# Mutating a minibinder against a Geodia barretti death domain-containing protein

Target, a death domain-containing protein from Geodia barretti, or possibly one domain of it: MADEPVEISALNANVSFITDTVSGNLQWFANSLVEKNFITRRVAQGVLATPQLAPDRQAGQLLDSVFTKIRTSDTRQRQWFDAFVDIFSRDGAYQDLVRRLKKGVGSKTNEGPTDNPASYKPRITPADFADFPSPELIDLLELVGMDLRAQWKDVGTKLGIPQPDLEAYDEDYRGNSLRCITKVFNTWHDGITSEYSWRQLAKTMCSPIVNKGGLLPALYDTLRNKYAT

Starting minibinder: MKLEELSEEEIREIVRKYAKNFSNIDDLQDKVVEVLKSAGYSEIKALLEFLKLQDKRYIVLGEDGEKGEGFALYEREKN

A model of the two together, with the target as the first chain:
Amino acid sequence: MADEPVEISALNANVSFITDTVSGNLQWFANSLVEKNFITRRVAQGVLATPQLAPDRQAGQLLDSVFTKIRTSDTRQRQWFDAFVDIFSRDGAYQDLVRRLKKGVGSKTNEGPTDNPASYKPRITPADFADFPSPELIDLLELVGMDLRAQWKDVGTKLGIPQPDLEAYDEDYRGNSLRCITKVFNTWHDGITSEYSWRQLAKTMCSPIVNKGGLLPALYDTLRNKYAT
Amino acid sequence: MKLEELSEEEIREIVRKYAKNFSNIDDLQDKVVEVLKSAGYSEIKALLEFLKLQDKRYIVLGEDGEKGEGFALYEREKN
């Protein structure tokens, strides 16, 4: 087996954890990568402006740039890896990710020898919504519809509704955003455009063109309480 | 001006009255929302009341093609 750098192995072992963690805060992640010189601002804006990519796919594309920088860095691979880890080191919400990455390269952490990811949860992300039941239409409208209605067309785009249909909704309701977001939810519920799930909605909310990821903690708490028992 | 809230049964009757005039649920929804708004409901509340029935499937949809009329939502036992 060819020896890959330990830094690359550490990233590979944690790709899903990284992408799930940052999917709720993609603008911040992209800006942090620009600040640390992993990517240019043009590249970051290009990835975030791609309307057909789910947030975890956008996170993956940004992360690919980190892999590329490290792989091409010859004698500076650990320095670039440490710069990547430093992105997450100022915020205690990311302490579990920092611990995982440092463990992957054999660095000693300030934590004890046992690591329990369930005992430390950095941020509410779309992945946290994976186990909720399928949404009811009333809950979509009541819990998020008012907050999403201004971005109804972008929500519909990210949910996979064809642009001609979205333009038809706009024409039919003459810019009535409440009726438009309701139509988007009905179409998504009845169609085979994307997974009909709270996880998919959370990913959509986190996309930069919708930019409603800040609502995920409150939504999660509401759904956890609703589905308890 | 203050309209008393309609009971669930009254809203179901409104839905049933119009359901046979429409060939799909979205057009029925649009009509029922208009009727509820004329009765004093805000648009969001009218939409929520219709979606409540749609999720519970309390009204039987009529057959479209046989009579050329709309659908009635149907009642279902909640599972």

The site is mostly helical. A hydrophobic patch of Leu137, Ile138, Leu141, Met146 and Leu178 meets the binder's third helix, while Tyr173, Arg179 and Lys183 face its second. Acidic Glu136, Glu142 and Asp190 lie nearby. Throughout, residues numbered above 100 belong to the target and all others to the binder.

All structures and binding effects described here are predicted by computer, not measured at the bench. Each variant is made from, and compared with, the baseline, meaning the best design so far.

## Aspartate 30 to glutamate, lysine 52 to alanine

This variant is inferior by the score, and its position on the target is uncertain. In the baseline, Asp30 hydrogen-bonds to Tyr173 and forms a salt bridge with Arg179, while Lys52 rests against Ile138. Glutamate may misplace the charge, or alanine may be too short to cover Ile138.

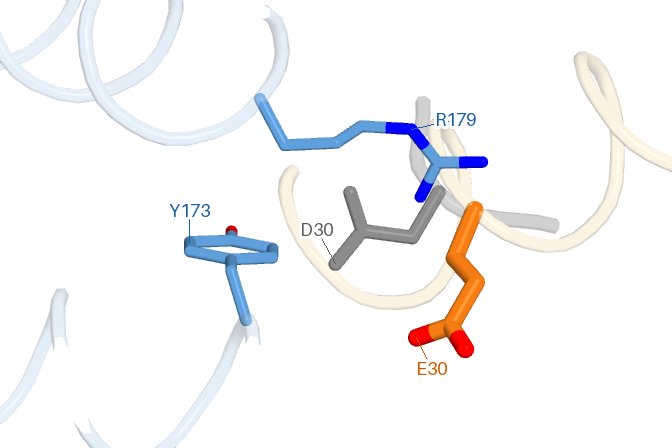
Aspartate 30 to glutamate near Tyr173 and Arg179, with the old side chain gray, the new one orange and target residues blue. Dashes in these pictures mark polar contacts in a single prediction; the text follows the consensus of the predictions, so the two can differ.

## Aspartate 26 to glutamate, glutamate 43 to glutamine, aspartate 55 to isoleucine

By the score, the result is far inferior, with no reliable placement. Asp26 normally pairs with Lys183, Glu43 pairs with Arg179, and Asp55 hydrogen-bonds to the backbone of Leu137 and Ile138. The mutations lengthen the first acid, neutralize the second and make the third nonpolar, so any could be responsible.

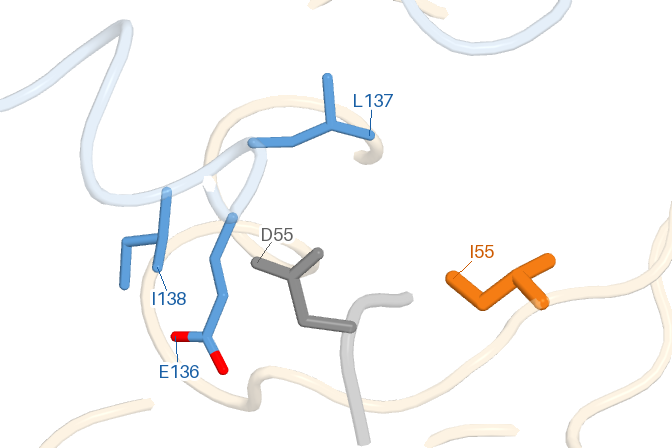
Aspartate 55 to isoleucine, overlaid on the baseline pose beside Glu136, Leu137 and Ile138.

## Glutamine 29 to aspartate, leucine 47 to phenylalanine, leucine 51 to phenylalanine

These mutations are inferior by the score and leave the binding arrangement unresolved. Gln29 only grazes Thr182 and Asn186 in the baseline, whereas both leucines lie against the hydrophobic patch, sharing Leu141. Two rigid rings may be too bulky there.

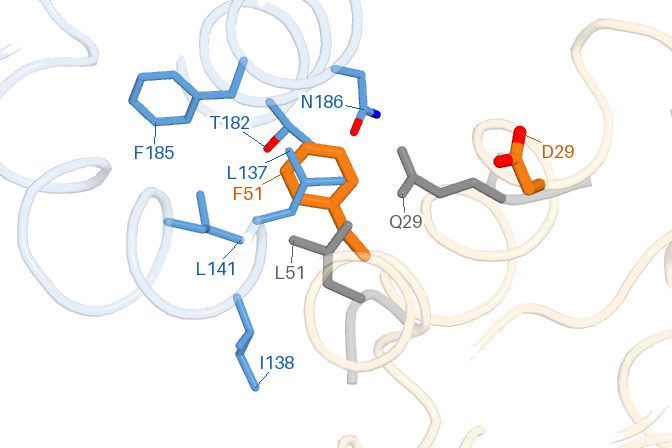
Leucine 51 to phenylalanine and glutamine 29 to aspartate, overlaid on the baseline pose near Leu137, Leu141 and Asn186.

## Glutamate 43 to glutamine, leucine 51 to valine, aspartate 55 to tyrosine

The score places this variant far below the baseline, and no dependable pose emerges. Glutamine cannot keep the salt bridge to Arg179, valine has less reach toward the patch, and tyrosine probably cannot reproduce the backbone hydrogen bonds of Asp55.

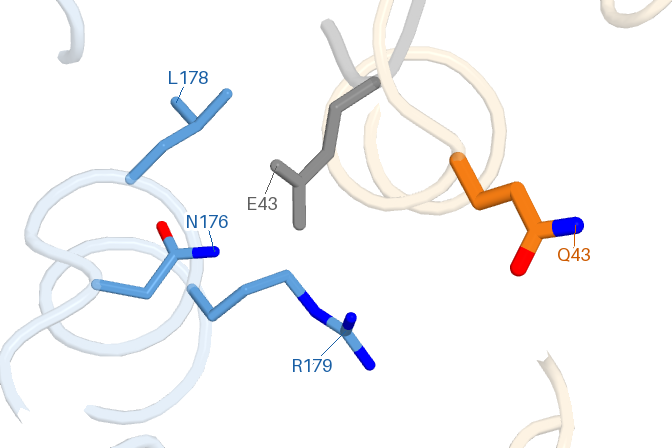
Glutamate 43 to glutamine, overlaid on the baseline pose with Asn176, Leu178 and Arg179.

## Isoleucine 44 to arginine, lysine 45 to arginine

The pair is inferior by the score. Ile44 contacts Leu141, Met146 and Leu178 in the baseline, while Lys45 has no lasting partner. Arginine 44 trades a compact hydrophobic group for a long charged one, but the pose is too uncertain to show the consequence.

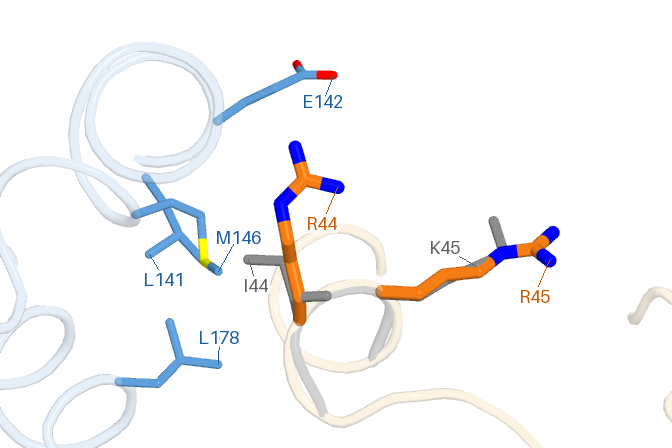
Isoleucine 44 and lysine 45 to arginine, overlaid on the baseline pose near Leu141, Met146 and Leu178.

## Isoleucine 44 to arginine, leucine 51 to methionine, glutamine 54 to arginine

This combination is superior by the score and becomes the baseline. Where Gln54 merely brushed the target, Arg54 lies against Leu137, hydrogen-bonds to Asn186 and forms a salt bridge with Asp190. Flexible Met51 keeps Leu137 and Leu141, exchanging Ile138 for Thr182. Arg44 retains only Met146, and Asp26 gains a hydrogen bond to Asn186. The new charge pair plausibly helps, although no mutation is tested alone.

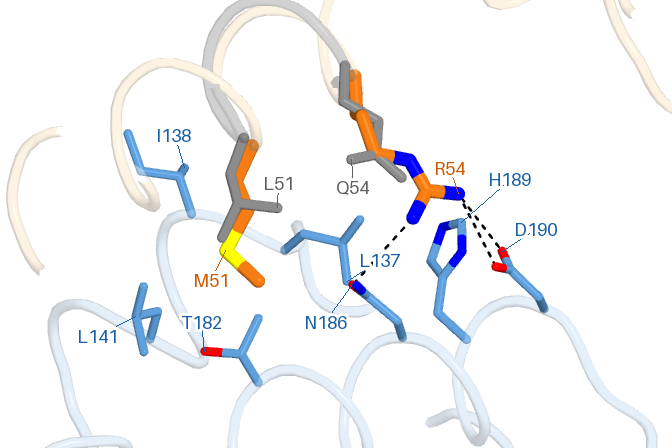
Leucine 51 to methionine and glutamine 54 to arginine, with Leu137, Leu141, Thr182, Asn186 and Asp190.

## Glutamate 34 to aspartate, glutamate 43 to aspartate, glutamate 75 to aspartate

Shortening these three acids is inferior by the score. Asp34 gains a salt bridge with Arg179, but Asp43 loses its own, along with its packing against Leu178 and Arg179, keeping just the hydrogen bond to Asn176. The binder shifts and Met51 leaves Leu141. Position 75, in a loop, has no steady contact either way.

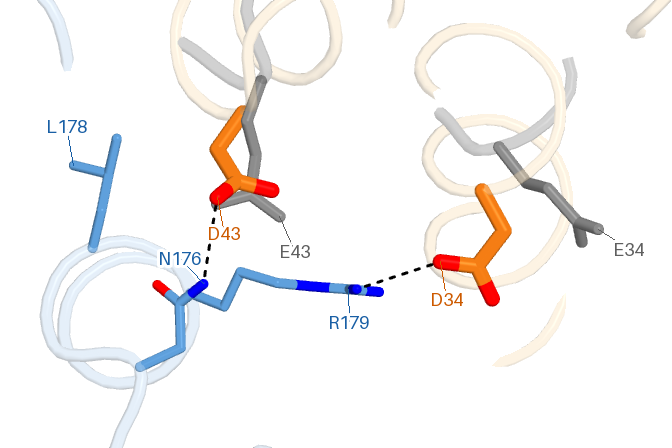
Glutamates 43 and 34 to aspartate, near Asn176, Leu178 and Arg179.

## Aspartate 30 to tyrosine, valine 33 to alanine

The variant is superior by the score, and both mutations are kept. Tyr30 gives up the salt bridge and the hydrogen bond to Tyr173, but lies against Tyr173, Arg179 and Thr182 and hydrogen-bonds to the Arg179 backbone. Ala33 drops a marginal contact with Arg179, and Leu61, on a strand, now reaches Asp190. Broader packing may be worth more here than an exposed charge pair.

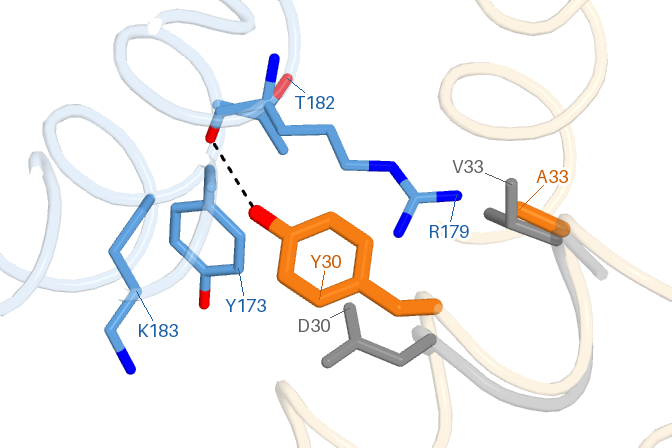
Aspartate 30 to tyrosine and valine 33 to alanine, with Tyr173, Arg179, Thr182 and Lys183.

## Tyrosine 30 to leucine, glutamate 34 to aspartate

Superior by the score, this pair joins the baseline. Leu30 still packs against Tyr173 and Arg179, without the Thr182 contact or the backbone hydrogen bond. Asp34 forms a salt bridge with Arg179, which Glu34 hardly reached. The two may divide the work, leucine covering the arginine's hydrocarbon stem while aspartate meets its charge.

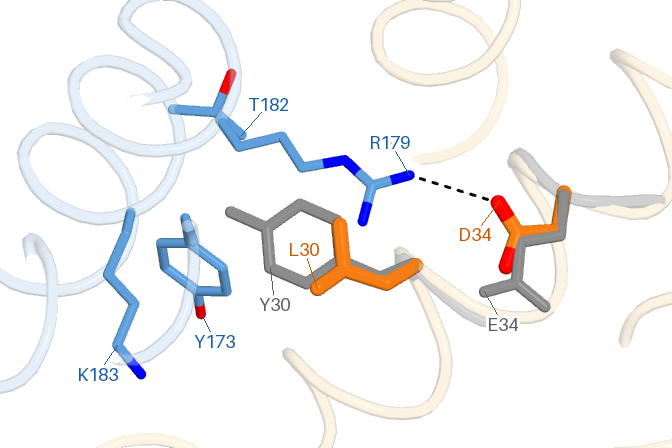
Tyrosine 30 to leucine and glutamate 34 to aspartate, beside Tyr173 and Arg179.

## Leucine 30 to aspartate, glutamate 43 to aspartate

The outcome is far inferior by the score. Asp30 recovers its polar bonds to Tyr173 and Arg179. Asp43 keeps its hydrogen bond and salt bridge but no longer packs against Arg179, and Leu61 leaves Asp190. Three aspartates now share one arginine, and may repel one another or pay heavily for shedding water.

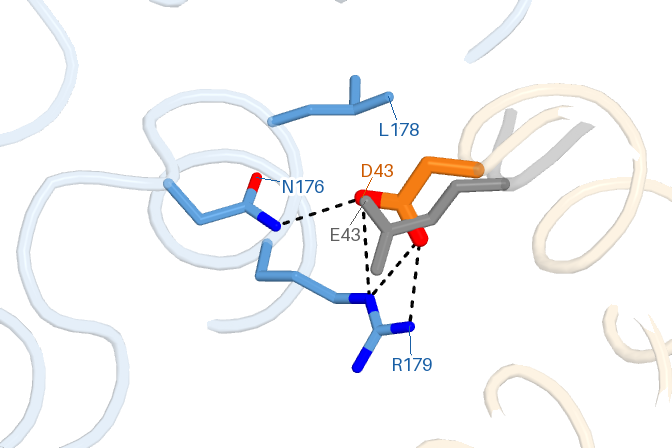
Glutamate 43 to aspartate, with Asn176, Leu178 and Arg179.

## Arginine 12 to leucine, leucine 30 to aspartate, glutamate 43 to aspartate

This set, too, is far inferior by the score. Position 12, in the first helix, engages the target with neither side chain. Asp30 and Asp43 repeat their previous contacts, which again suggests a cost from these two aspartates.

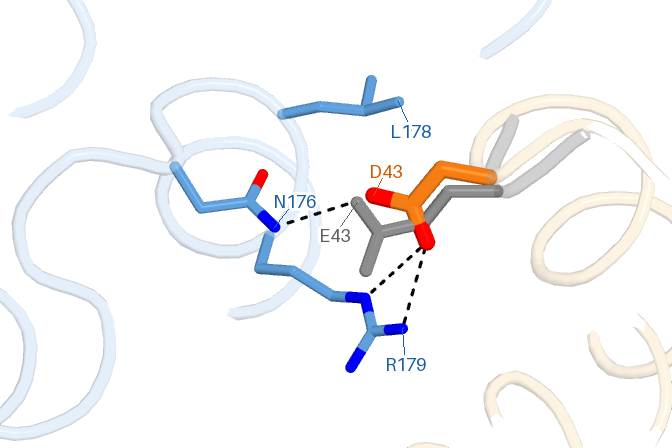
Glutamate 43 to aspartate, shown against Asn176, Leu178 and Arg179.

## Leucine 30 to aspartate, lysine 45 to arginine, aspartate 55 to serine

Against the baseline, the variant is far inferior by the score. Asp30 makes its usual polar bonds and Arg45 finds no partner. Ser55 removes a charge close to Glu136, but forfeits the backbone hydrogen bonds to Leu137 and Ile138. Leu48 also loses Ile138 and Met51 loses Leu141, suggesting a looser third helix.

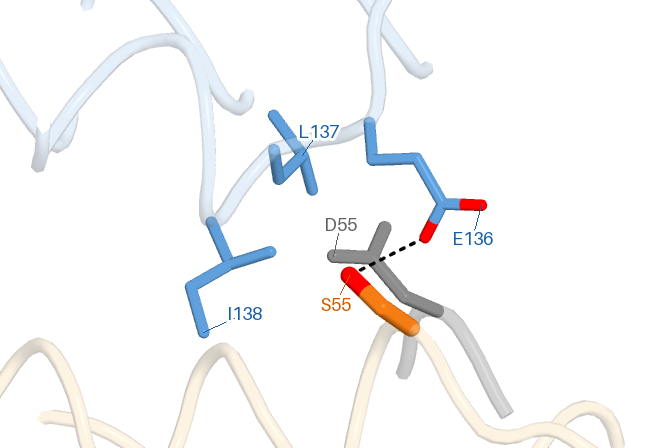
Aspartate 55 to serine, beside Glu136, Leu137 and Ile138.

## Aspartate 34 to tryptophan, leucine 47 to glutamine

By the score this pair is far inferior, and it cannot be placed with confidence. Tryptophan removes an acid that pairs with Arg179. Glutamine brings a polar amide to where Leu47 meets Leu178 and Thr182, probably a poor match for that largely nonpolar contact.

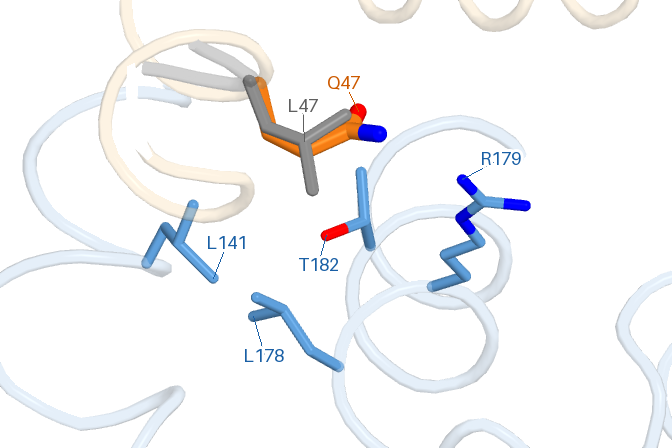
Leucine 47 to glutamine, among Leu141, Leu178, Arg179 and Thr182.

## Leucine 30 to aspartate, lysine 37 to isoleucine, lysine 45 to arginine

These mutations prove far inferior by the score. Ile37 removes a positive charge near Arg179, Asp30 regains its polar bonds, Arg45 stays unengaged and Leu61 loses Asp190. The contacts explain little, but every return to Asp30 has fared badly, with differing companions, which points toward a preference for leucine.

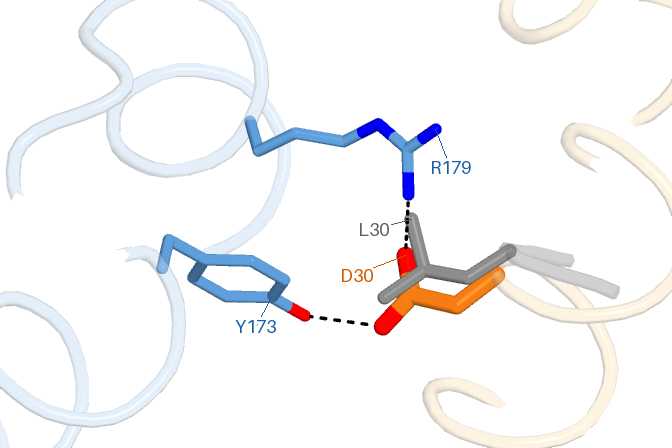
Leucine 30 to aspartate, with Tyr173 and Arg179.

## Arginine 54 to lysine, aspartate 55 to isoleucine

The variant is far inferior by the score, and its pose is doubtful. Lysine preserves the charge that pairs with Asp190 but lacks arginine's reach and broad, flat tip. Isoleucine has no side-chain oxygen to bond with the backbone of Leu137 and Ile138. Either loss could matter.

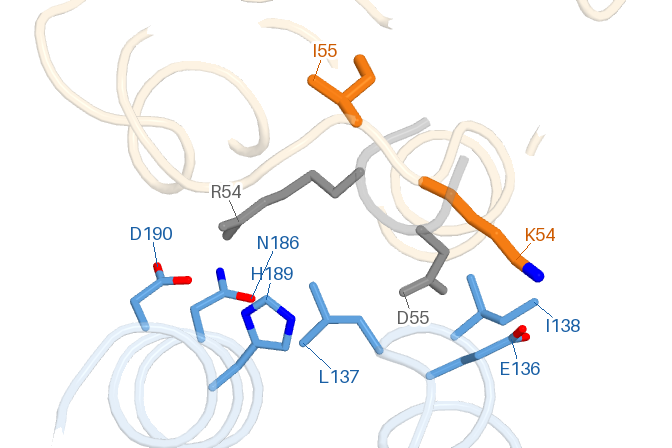
Arginine 54 to lysine and aspartate 55 to isoleucine, overlaid on the baseline pose near Leu137, Ile138 and Asp190.

## Glutamate 43 to aspartate, methionine 51 to leucine, aspartate 55 to serine

Together these are far inferior by the score. Leu51 adds a contact with Ile138, but Leu48 loses one. Asp43 keeps its polar bonds without its packing, and Ser55 again misses the backbone hydrogen bonds, so the helix may be less well held at both ends.

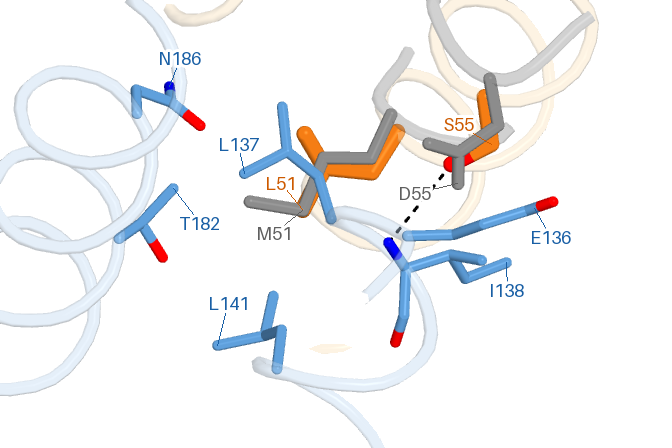
Methionine 51 to leucine and aspartate 55 to serine, with Glu136, Leu137, Ile138 and Leu141.

## Lysine 45 to arginine, methionine 51 to leucine

Although conservative, this pair is far inferior by the score. Leu51 adds Ile138 to its partners and Arg45 has none, while Glu43 loses its hydrogen bond to Asn176 and Leu61 leaves Asp190. Branched leucine may seat the helix differently, but the contacts hardly explain so large a drop, and Arg45 cannot be excluded.

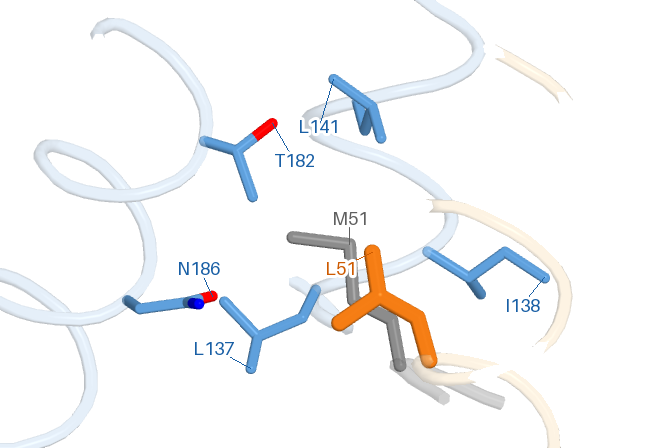
Methionine 51 to leucine, near Leu137, Ile138, Leu141 and Thr182.

## The resulting design

The best design carries Leu30, Ala33, Asp34, Arg44, Met51 and Arg54. It is far superior to the start by the score, and its interface is predicted with confidence.

Final sequence: MKLEELSEEEIREIVRKYAKNFSNIDDLQLKVADVLKSAGYSERKALLEFMKLRDKRYIVLGEDGEKGEGFALYEREKN

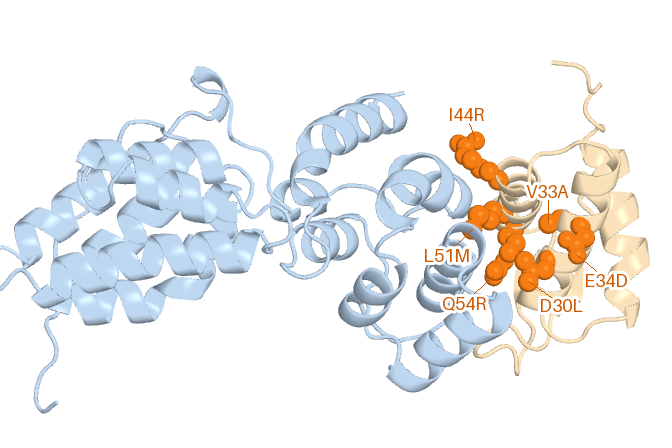
The whole final complex, with the target pale blue, the binder pale orange and side chains that differ from the start as orange spheres.

## What the target wants

The predictions favor aliphatic side chains on the hydrophobic patch, with leucines at 47 and 48 and methionine at 51. Around Arg179 they favor leucine at 30, aspartate at 34 and the longer glutamate at 43. The other polar anchors are Asp26 with Lys183 and Asn186, Arg54 with Asp190, and Asp55 with the backbone of Leu137 and Ile138, despite nearby Glu136. Arginine is tolerated at 44.

They argue against an acid at 30, shortening or neutralizing Glu43, replacing Asp55, adding bulk or polarity at 47, and departing from methionine at 51. Arg45 also appears only in inferior variants. Because mutations always come in groups, each preference is an inference from combinations.